# Antibody substitutions at a helical site on a TPR-like protein

A protein surface that mixes hydrophobic and charged side chains poses two problems at once: a binder must shield the nonpolar groups from water while leaving each charge either solvated or paired. The site examined here, on the helices of a TPR-like protein from Chytridiomycota incertae sedis, was such a surface.

Target sequence: MTTSELIEWFTKRAGRAPEAWDVWKVAKEFFQLGAYSRALACLQHYVALPAATNQGRHLLAYCYLNLGEIEYALREFKKSARDGYNEDWQFVVELTFELEERNRLERQREIRA

Starting antibody Fv: VH: QVQLQESGPGLVKPSETLSLTCTVSGFSFDDSFLHWVRQAPGKGLEWLGVITAKGGTRYNTPFTSRLTISVDTSKNQFSLKLSSVTAADTAVYYCARTDTNMNTHWGQGTLVTVSS VL: EIVLTQSPDFQSVTPKEKVTITCRASQSIGTSLHWYQQKPDQSPKLLIKHASELQSGIPSRFSGSGSGTDFTLTINSLEAEDAATYYCQQYRRLPFTFGQGTKLEIK

Structure prediction before any mutation:
């Protein structure tokens, strides 16, 4: 689901454009259902809104993580931590370590091949 | 050429803070993950946490409320503080370093006894 | 958290026999596994890195194999000096985790 599809879907049902609170509520519902790709689309839109809270980028990073997109998850956890979500520094360290080892394993397979 | 050496008091009273320093040489902090690991007498190895040169930390879950790891790159040191210690914290404490190729070097370890 | 389970916990072995120690990971770790030897009152000594790479200075009777979830440390012809506790350790992800250890004694 794209951002445009989300906006259109909501506008048809509510008779108005979605505000930040509406997008957040829909994103959380998708996340709780395990629909991470749909939650991701909502949260990409949400974090660009002026009223967005720092919980938005934290949850966006989690969506990437649950989709196996480690590099994008790390990028978003870095932004979240720099914006004051201090608990996310742990994920920055953890994912940096994980990516370093993944890259080593990939280099090892290439050398042996 | 890579060297790590733990230092600090060998005896700590219950409820106090255990404080250790690891002095390092032979590697760049920028390419390093700097770890603390411990081993209670007669027990297995237990990972406590890690710090990077920029000060980002990751602690093992049981220690999140009591453990602080810090780094001082100008002194070639990183440190451990474990608050509110009990006899269960008696162990040999090791510092260790992993590089970008996951080579791991260990210090010699230092015994810390928590006793009245 | 990745759990490592070693087998056996303890083994009493006759010199010159072949010894096999296994380590099973709760999820795939590729080849991101080290084997350590630890003698009493000593720090762990790296034997095998990256599942199968013999560390410099370690006798050739030691070998490691496996990938994914199942790993084996082999001592081809046991020597008396090999009496120790052996640990596997994964470094695929934080937190680092270690097997519970396998203690080898000499008969």
């Amino acid at each position: 689901m794209t951002t445009s599809e989300l906006i259109e879907w909501f506008t048809k049902r509510a008779g108005r454009a979605p505000e930040a609170w509406d997008v957040w509520k829909v994103a959380k519902e998708f996340f709780q259902l395990g629909a991470y790709s749909r939650a991701l689309a909502c949260l990409q839109h949400y974090v660009a809104l002026p009223a967005a809270t720092n919980q938005g980028r934290h949850l966006l990073a989690y969506c990437y993580l649950n989709l196996g997109e480690i590099e994008y998850a790390l990028r978003e956890f870095k932004k979240s931590a720099r914006d004051g979500y201090n608990e996310d520094w742990q994920f920055v360290v953890e994912l940096t370590f994980e990516l370093e080892e993944r890259n080593r394993l990939e280099r090892q397979r290439e050398i042996r091949a | 050429q890579v060297q790590l050496q733990e230092s600090g008091p060998g005896l700590v009273k219950p409820s106090e803070t255990l404080s250790l320093t690891c002095t390092v040489s032979g590697f760049s902090f920028d390419d390093s993950f700097l770890h603390w690991v411990r081993q209670a007498p007669g027990k297995g190895l237990e990972w406590l946490g890690v710090i990077t040169a920029k000060g980002g930390t990751r602690y093992n879950t049981p220690f999140t409320s009591r453990l602080t790891i810090s780094v001082d790159t100008s002194k070639n040191q990183f440190s451990l503080k474990l608050s509110s210690v009990t006899a269960a914290d008696t162990a040999v404490y090791y510092c260790a370093r992993t590089d970008t190729n996951m080579n791991t070097h260990w210090g010699q370890g230092t015994l810390v006894t928590v006793s009245s | 958290e990745i759990v490592l389970t070693q087998s056996p916990d303890f083994q009493s072995v006759t010199p010159k026999e072949k010894v096999t120690i296994t380590c099973r990971a709760s999820q795939s770790i590729g080849t991101s596994l080290h084997w350590y030897q630890q003698k009493p009152d000593q720090s762990p000594k790296l034997l095998i890195k990256h599942a199968s790479e013999l560390q410099s200075g370690i006798p050739s009777r030691f070998s490691g194999s496996g990938s994914g979830t199942d790993f084996t440390l082999t001592i081809n012809s046991l020597e008396a000096e090999d009496a120790a506790t052996y640990y596997c350790q994964q470094y695929r992800r934080l937190p680092f985790t270690f097997g519970q250890g396998t203690k080898l004694e000499i008969k």

All structures, and all judgments of whether binding rose, fell or held, were computed rather than measured. Residues are numbered sequentially along each chain, and antibody residues are marked heavy or light. Each design was made from, and compared with, the best design so far.

## The CDR3 loops and their neighbors

The first design was heavy Met102Asn + light Arg92Lys. The methionine had packed against target Phe97, while the arginine had hydrogen-bonded to the backbone of target Glu98 and rested on target Arg102. With this pair, predicted binding went down sharply. No reliable pose was obtained. Placing a polar amide beside an aromatic ring may have been costly, but so may losing the arginine's contacts.

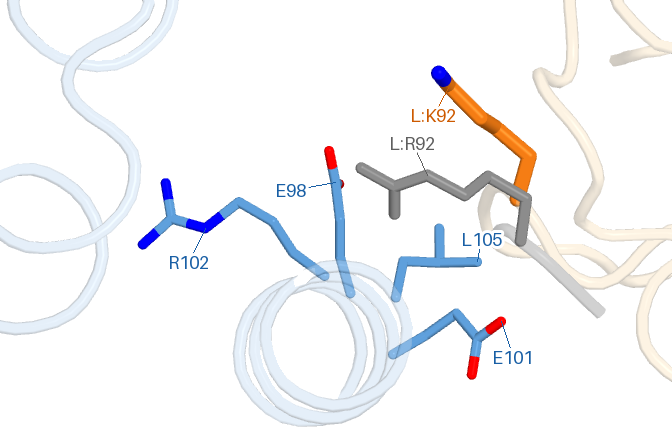
Light Arg92Lys is overlaid on the earlier pose, with the old side chain gray, the new one orange, and target Glu98, Glu101, Arg102 and Leu105 blue. Each close-up shows one of several predicted models, with close polar atoms joined by dashes; the text follows the consensus of the predictions, so the two can differ.

Heavy Thr52Phe + heavy Met102Arg replaced a threonine lying against target Val93 and the same methionine on target Phe97. Modelled binding deteriorated greatly versus the starting design, and the antibody could not be placed with confidence. Both designs had removed the methionine, suggesting that its nonpolar contact mattered, although neither tested it alone.

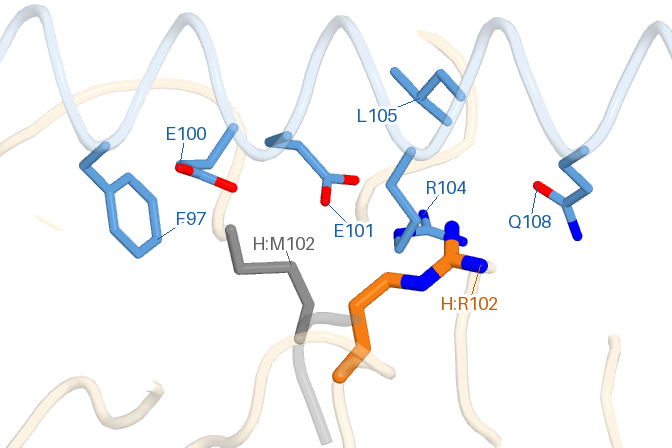
Heavy Met102Arg is overlaid on the earlier pose, with target residues including Phe97, Glu100, Glu101 and Arg104.

Heavy Asn101Arg altered a residue that only grazed target Arg104 and Arg107. The predicted outcome for engagement of the target was essentially no change, and the substitution was not kept. The arginine brushed target Arg104, and light Arg92 gained packing on target Leu105. In this pose, the added charge apparently found no acidic partner.

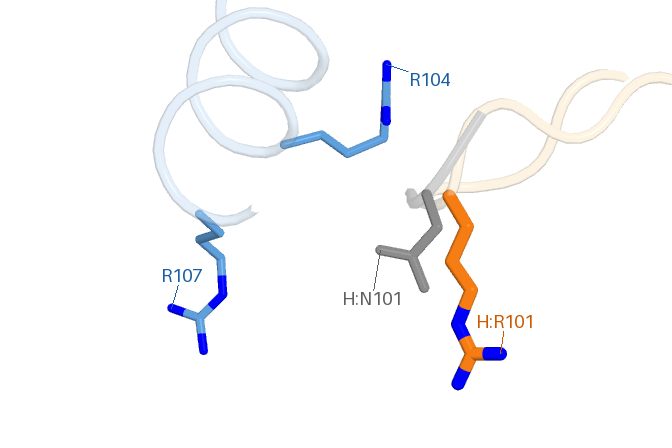
Heavy Asn101Arg is shown with target Arg104 and Arg107.

Light Leu94Val shortened a side chain that sat against target Phe97. Computed binding fell steeply, and no dependable pose remained. Because valine is also hydrophobic, the result suggested that leucine's reach and shape mattered beyond its nonpolar character.

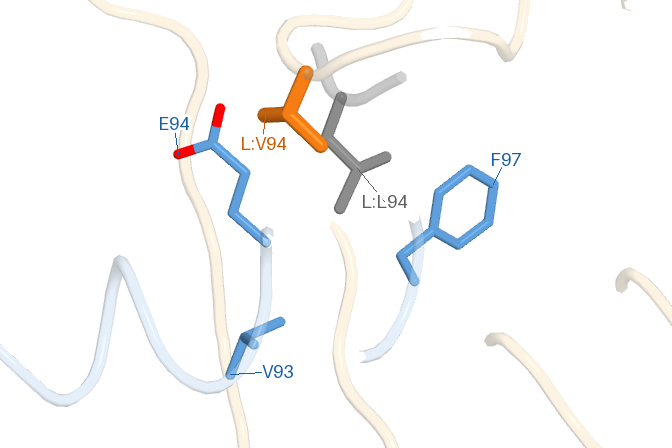
Light Leu94Val is overlaid on the earlier pose beside target Val93, Glu94 and Phe97.

Heavy Thr100Trp enlarged a residue in marginal contact with target Glu100 and Arg104. Predicted binding was far weaker than for the starting design, which remained the best so far. The geometry of the complex was uncertain, so contacts offered no explanation. The bulky indole may have been hard to accommodate in this background.

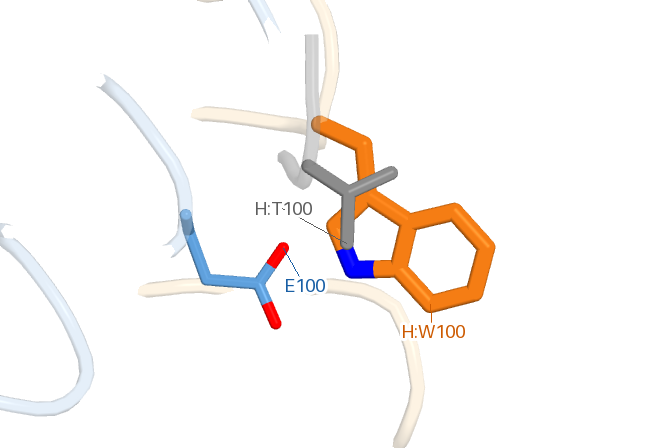
Heavy Thr100Trp is overlaid on the earlier pose beside target Glu100.

## Heavy-chain CDR2 and CDR3

Heavy Arg58Val + heavy Thr100Tyr changed that same threonine along with an arginine that had packed on target Val93 and formed a salt bridge with target Glu94. The outcome for modelled engagement was an improvement, and this became the best design so far.

The pose shifted. Heavy Val58 lay against target Trp89 and Gln90, heavy Tyr100 met target Thr96, and heavy Thr52 and Lys54 also reached target Trp89. Light Thr31 traded its hydrogen bond to target Gln108 for one from its backbone to target Glu101, on which light Ser32 and Tyr91 no longer packed. Covering the tryptophan plausibly outweighed the lost salt bridge, but neither substitution could be credited alone.

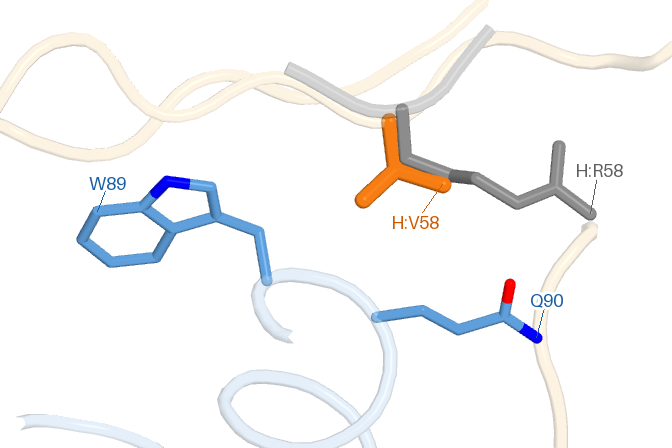
Heavy Arg58Val is shown with target Trp89 and Gln90, with the old binder overlaid on the new pose.

Heavy Val58Tyr + heavy Thr98Tyr replaced the valine on target Trp89 and Gln90 and a threonine at the edge of target Phe97. Expected binding dropped markedly, and the pair was discarded. No trustworthy pose emerged. One or both rings may have crowded a space suited to smaller side chains.

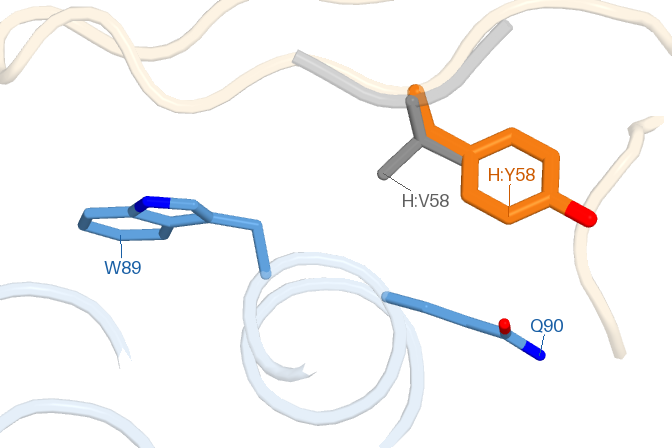
Heavy Val58Tyr is shown with target Trp89 and Gln90.

## Around target Thr96, Phe97 and Glu100

Light Tyr91Phe removed the hydroxyl from a ring that scarcely reached target Phe97. Predicted binding held steady against the best design so far, and tyrosine was retained. The new ring packed on target Phe97, while light Leu94 and Phe96 gained contacts with target Glu94 and Val93, respectively. The hydroxyl seemed dispensable, and the extra contacts brought no evident benefit.

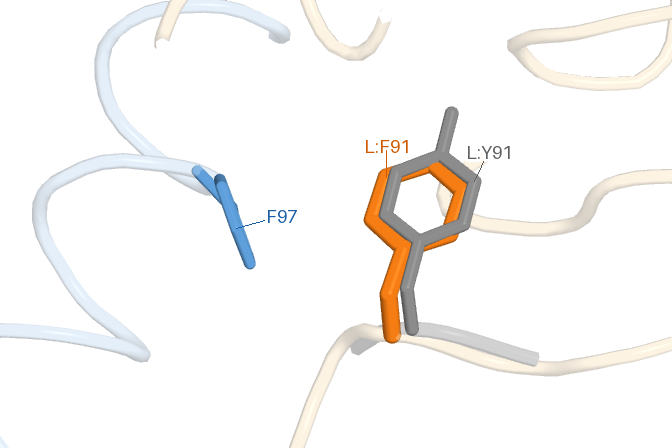
Light Tyr91Phe is shown with target Phe97.

Heavy Asn101Arg was tried again, now in the shifted pose, where the asparagine lightly touched target Glu100. The result for computed engagement was an improvement, and the substitution was carried forward. The arginine packed against target Glu100 and formed a salt bridge with it, despite lying near the like charge of target Arg107. The same substitution had been neutral earlier, so its value probably depended on the pose bringing an acidic partner within reach.

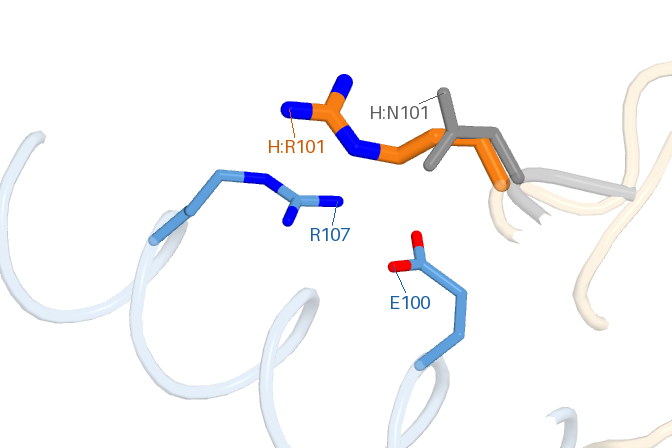
Heavy Asn101Arg is shown with target Glu100 and Arg107.

Heavy Tyr100Leu exchanged the ring resting on target Thr96 for an aliphatic side chain. Predicted binding stayed about level, so tyrosine was kept. Leucine only skimmed target Thr96 and Glu100, but heavy Thr98 gained packing on target Phe97, perhaps in compensation. An aromatic ring therefore appeared unnecessary here.

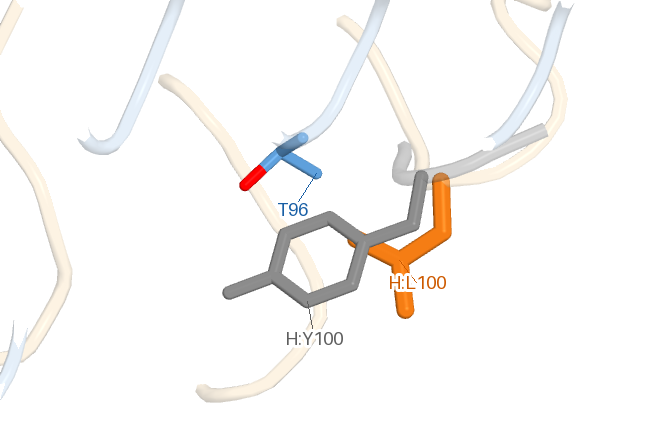
Heavy Tyr100Leu is shown with target Thr96.

## Around target Trp89 and Glu94

Heavy Lys54Asn replaced a lysine lying against target Trp89. Modelled binding was comparable to that of the best design so far, which was left unchanged. Asparagine preserved the tryptophan contact and added a hydrogen bond to target Arg82. Such bonds often yield little because they replace bonds to water, which may have been the case here.

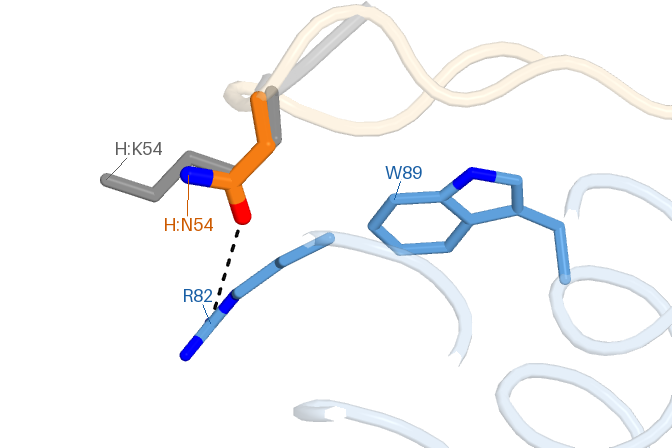
Heavy Lys54Asn is shown with target Arg82 and Trp89.

Light Leu94Glu introduced a charge where leucine now packed on target Gln90 and Val93 and made a backbone hydrogen bond to target Glu94. The outcome for predicted engagement was a large loss, and leucine was retained. The variant had no well-defined pose. A carboxylate would probably be costly to bury against valine and could be repelled by the target's glutamate.

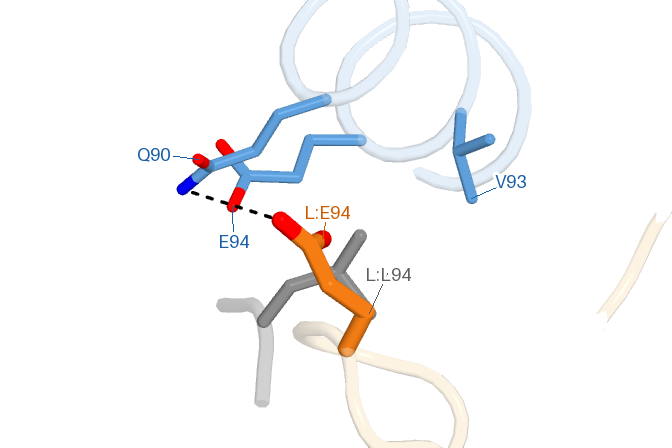
Light Leu94Glu is shown with target Gln90, Val93 and Glu94.

## The charged patch at target Glu100 and Arg104

Heavy Arg101His + light Glu53Asp changed the arginine paired with target Glu100 and a glutamate in slight contact with target Arg104. Computed binding stayed where it was, and the pair was not adopted. Histidine packed on target Glu100 and hydrogen-bonded to it. The aspartate formed a salt bridge with target Arg104, which also gained a hydrogen bond to light Ser52. These light-chain gains may have offset the lost heavy-chain salt bridge.

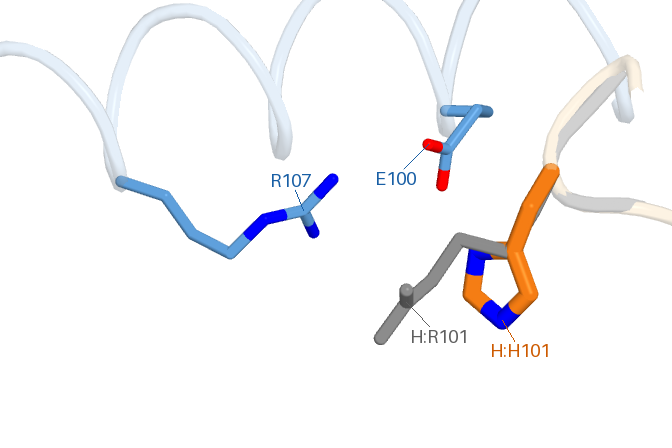
Heavy Arg101His is shown with target Glu100 and Arg107.

## Contacts with the target's aromatic rings

Light Tyr91Pro + light Phe96Tyr altered two rings that, in the best design so far, both lay against target Phe97. Expected binding held steady, and neither substitution was kept. Proline maintained that contact, whereas the new tyrosine merely grazed target Val93. Light position 91 apparently did not require an aromatic ring, although opposing effects could have cancelled.

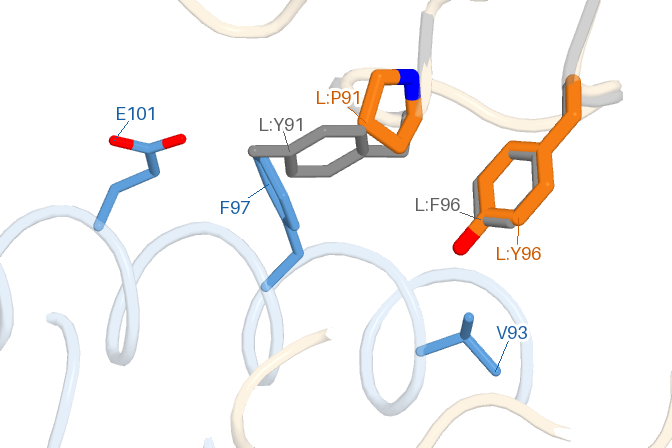
Light Tyr91Pro + light Phe96Tyr is shown with target Val93, Phe97 and Glu101.

Heavy Thr52Ala trimmed a side chain in contact with target Trp89. This made no appreciable difference to predicted engagement, and threonine stayed. Alanine still packed on the tryptophan, suggesting that a methyl group was enough.

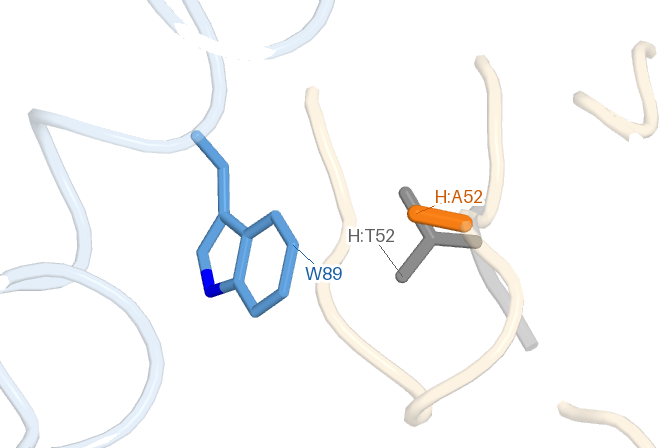
Heavy Thr52Ala is shown with target Trp89.

Light Tyr91Leu replaced the ring on target Phe97 with a branched aliphatic group. Predicted binding went up, making this the best design so far. Leucine kept the contact, and new packing appeared between heavy Thr98 and target Phe97, heavy Met102 and target Glu100, and light Arg92 and target Glu98. Since the phenylalanine and proline designs had been neutral, leucine's particular shape may have let the surrounding loops settle closer.

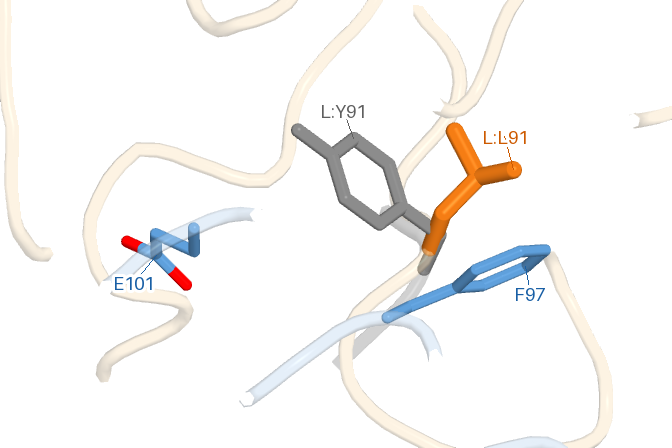
Light Tyr91Leu is shown with target Phe97 and Glu101.

## Light-chain CDR1 and CDR3

Light Gly30Glu + light Leu94Trp changed a glycine at the fringe of target Glu101 and the leucine that packed on target Gln90, Val93 and Glu94, with a backbone hydrogen bond to the last. Modelled binding deteriorated severely versus the best design so far, and the pair was dropped. No pose could be assigned reliably. Tryptophan may have been too large for the leucine's place, though the added glutamate could also have repelled target Glu101.

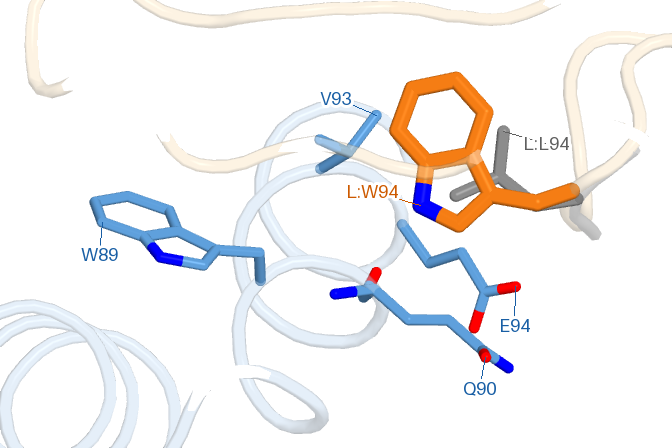
Light Leu94Trp is overlaid on the earlier pose beside target Trp89, Gln90, Val93 and Glu94.

Light Ile29His altered a residue that hardly touched target Glu101. The outcome for computed engagement was no real change, and isoleucine was retained. Histidine made the same faint contact, so the position was probably too peripheral to contribute much.

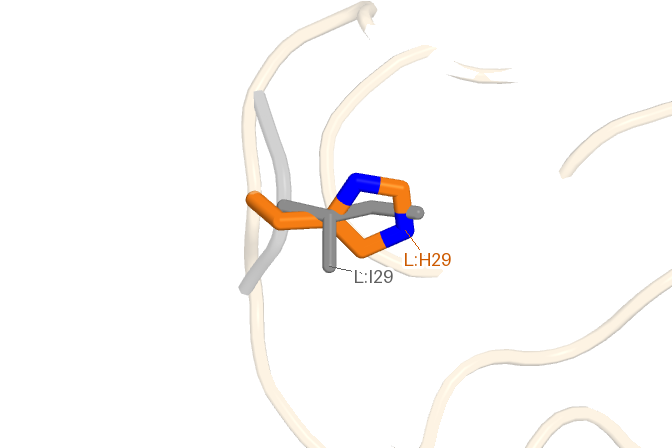
Light Ile29His is shown with no target residue close enough to be drawn.

## The whole interface

The best design overall carried heavy Arg58Val + heavy Thr100Tyr + heavy Asn101Arg + light Tyr91Leu. It was predicted to bind far better than the starting design, and its interface was modelled with confidence.

Final sequence: VH: QVQLQESGPGLVKPSETLSLTCTVSGFSFDDSFLHWVRQAPGKGLEWLGVITAKGGTVYNTPFTSRLTISVDTSKNQFSLKLSSVTAADTAVYYCARTDYRMNTHWGQGTLVTVSS VL: EIVLTQSPDFQSVTPKEKVTITCRASQSIGTSLHWYQQKPDQSPKLLIKHASELQSGIPSRFSGSGSGTDFTLTINSLEAEDAATYYCQQLRRLPFTFGQGTKLEIK

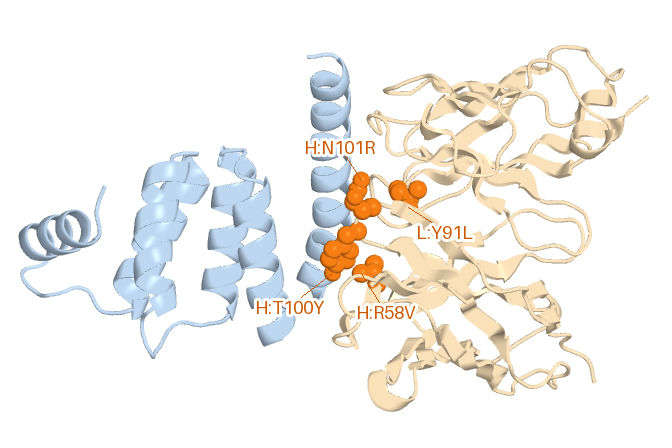
The final complex is shown with the target pale blue, the binder pale orange, and side chains that differ from the start as orange spheres.

The predictions favored a nonpolar enclosure for target Phe97, formed by heavy Phe33, Thr98 and Met102 with light Leu91 and Phe96. Leucine did best at light position 91 and at light position 94, which covered target Gln90, Val93 and Glu94. Target Trp89 was covered by a compact valine at heavy position 58, helped by the more tolerant heavy positions 52 and 54. Near target Thr96, heavy position 100 accepted tyrosine or leucine.

Around this core, the predictions favored complementary charges within reach of their partners. The clearest case was heavy Arg101 with target Glu100. The final model also paired light Arg92 with target Glu98, light Arg93 with target Glu94 and Glu98, and light Glu53 with target Arg104.

The predictions argued against shortening or charging light Leu94 and, in the starting background, against tryptophan at heavy position 100. With less certainty, because the substitutions came in pairs, they also disfavored tryptophan at light position 94, polar or charged replacements for heavy Met102, and tyrosines at heavy positions 58 and 98 together.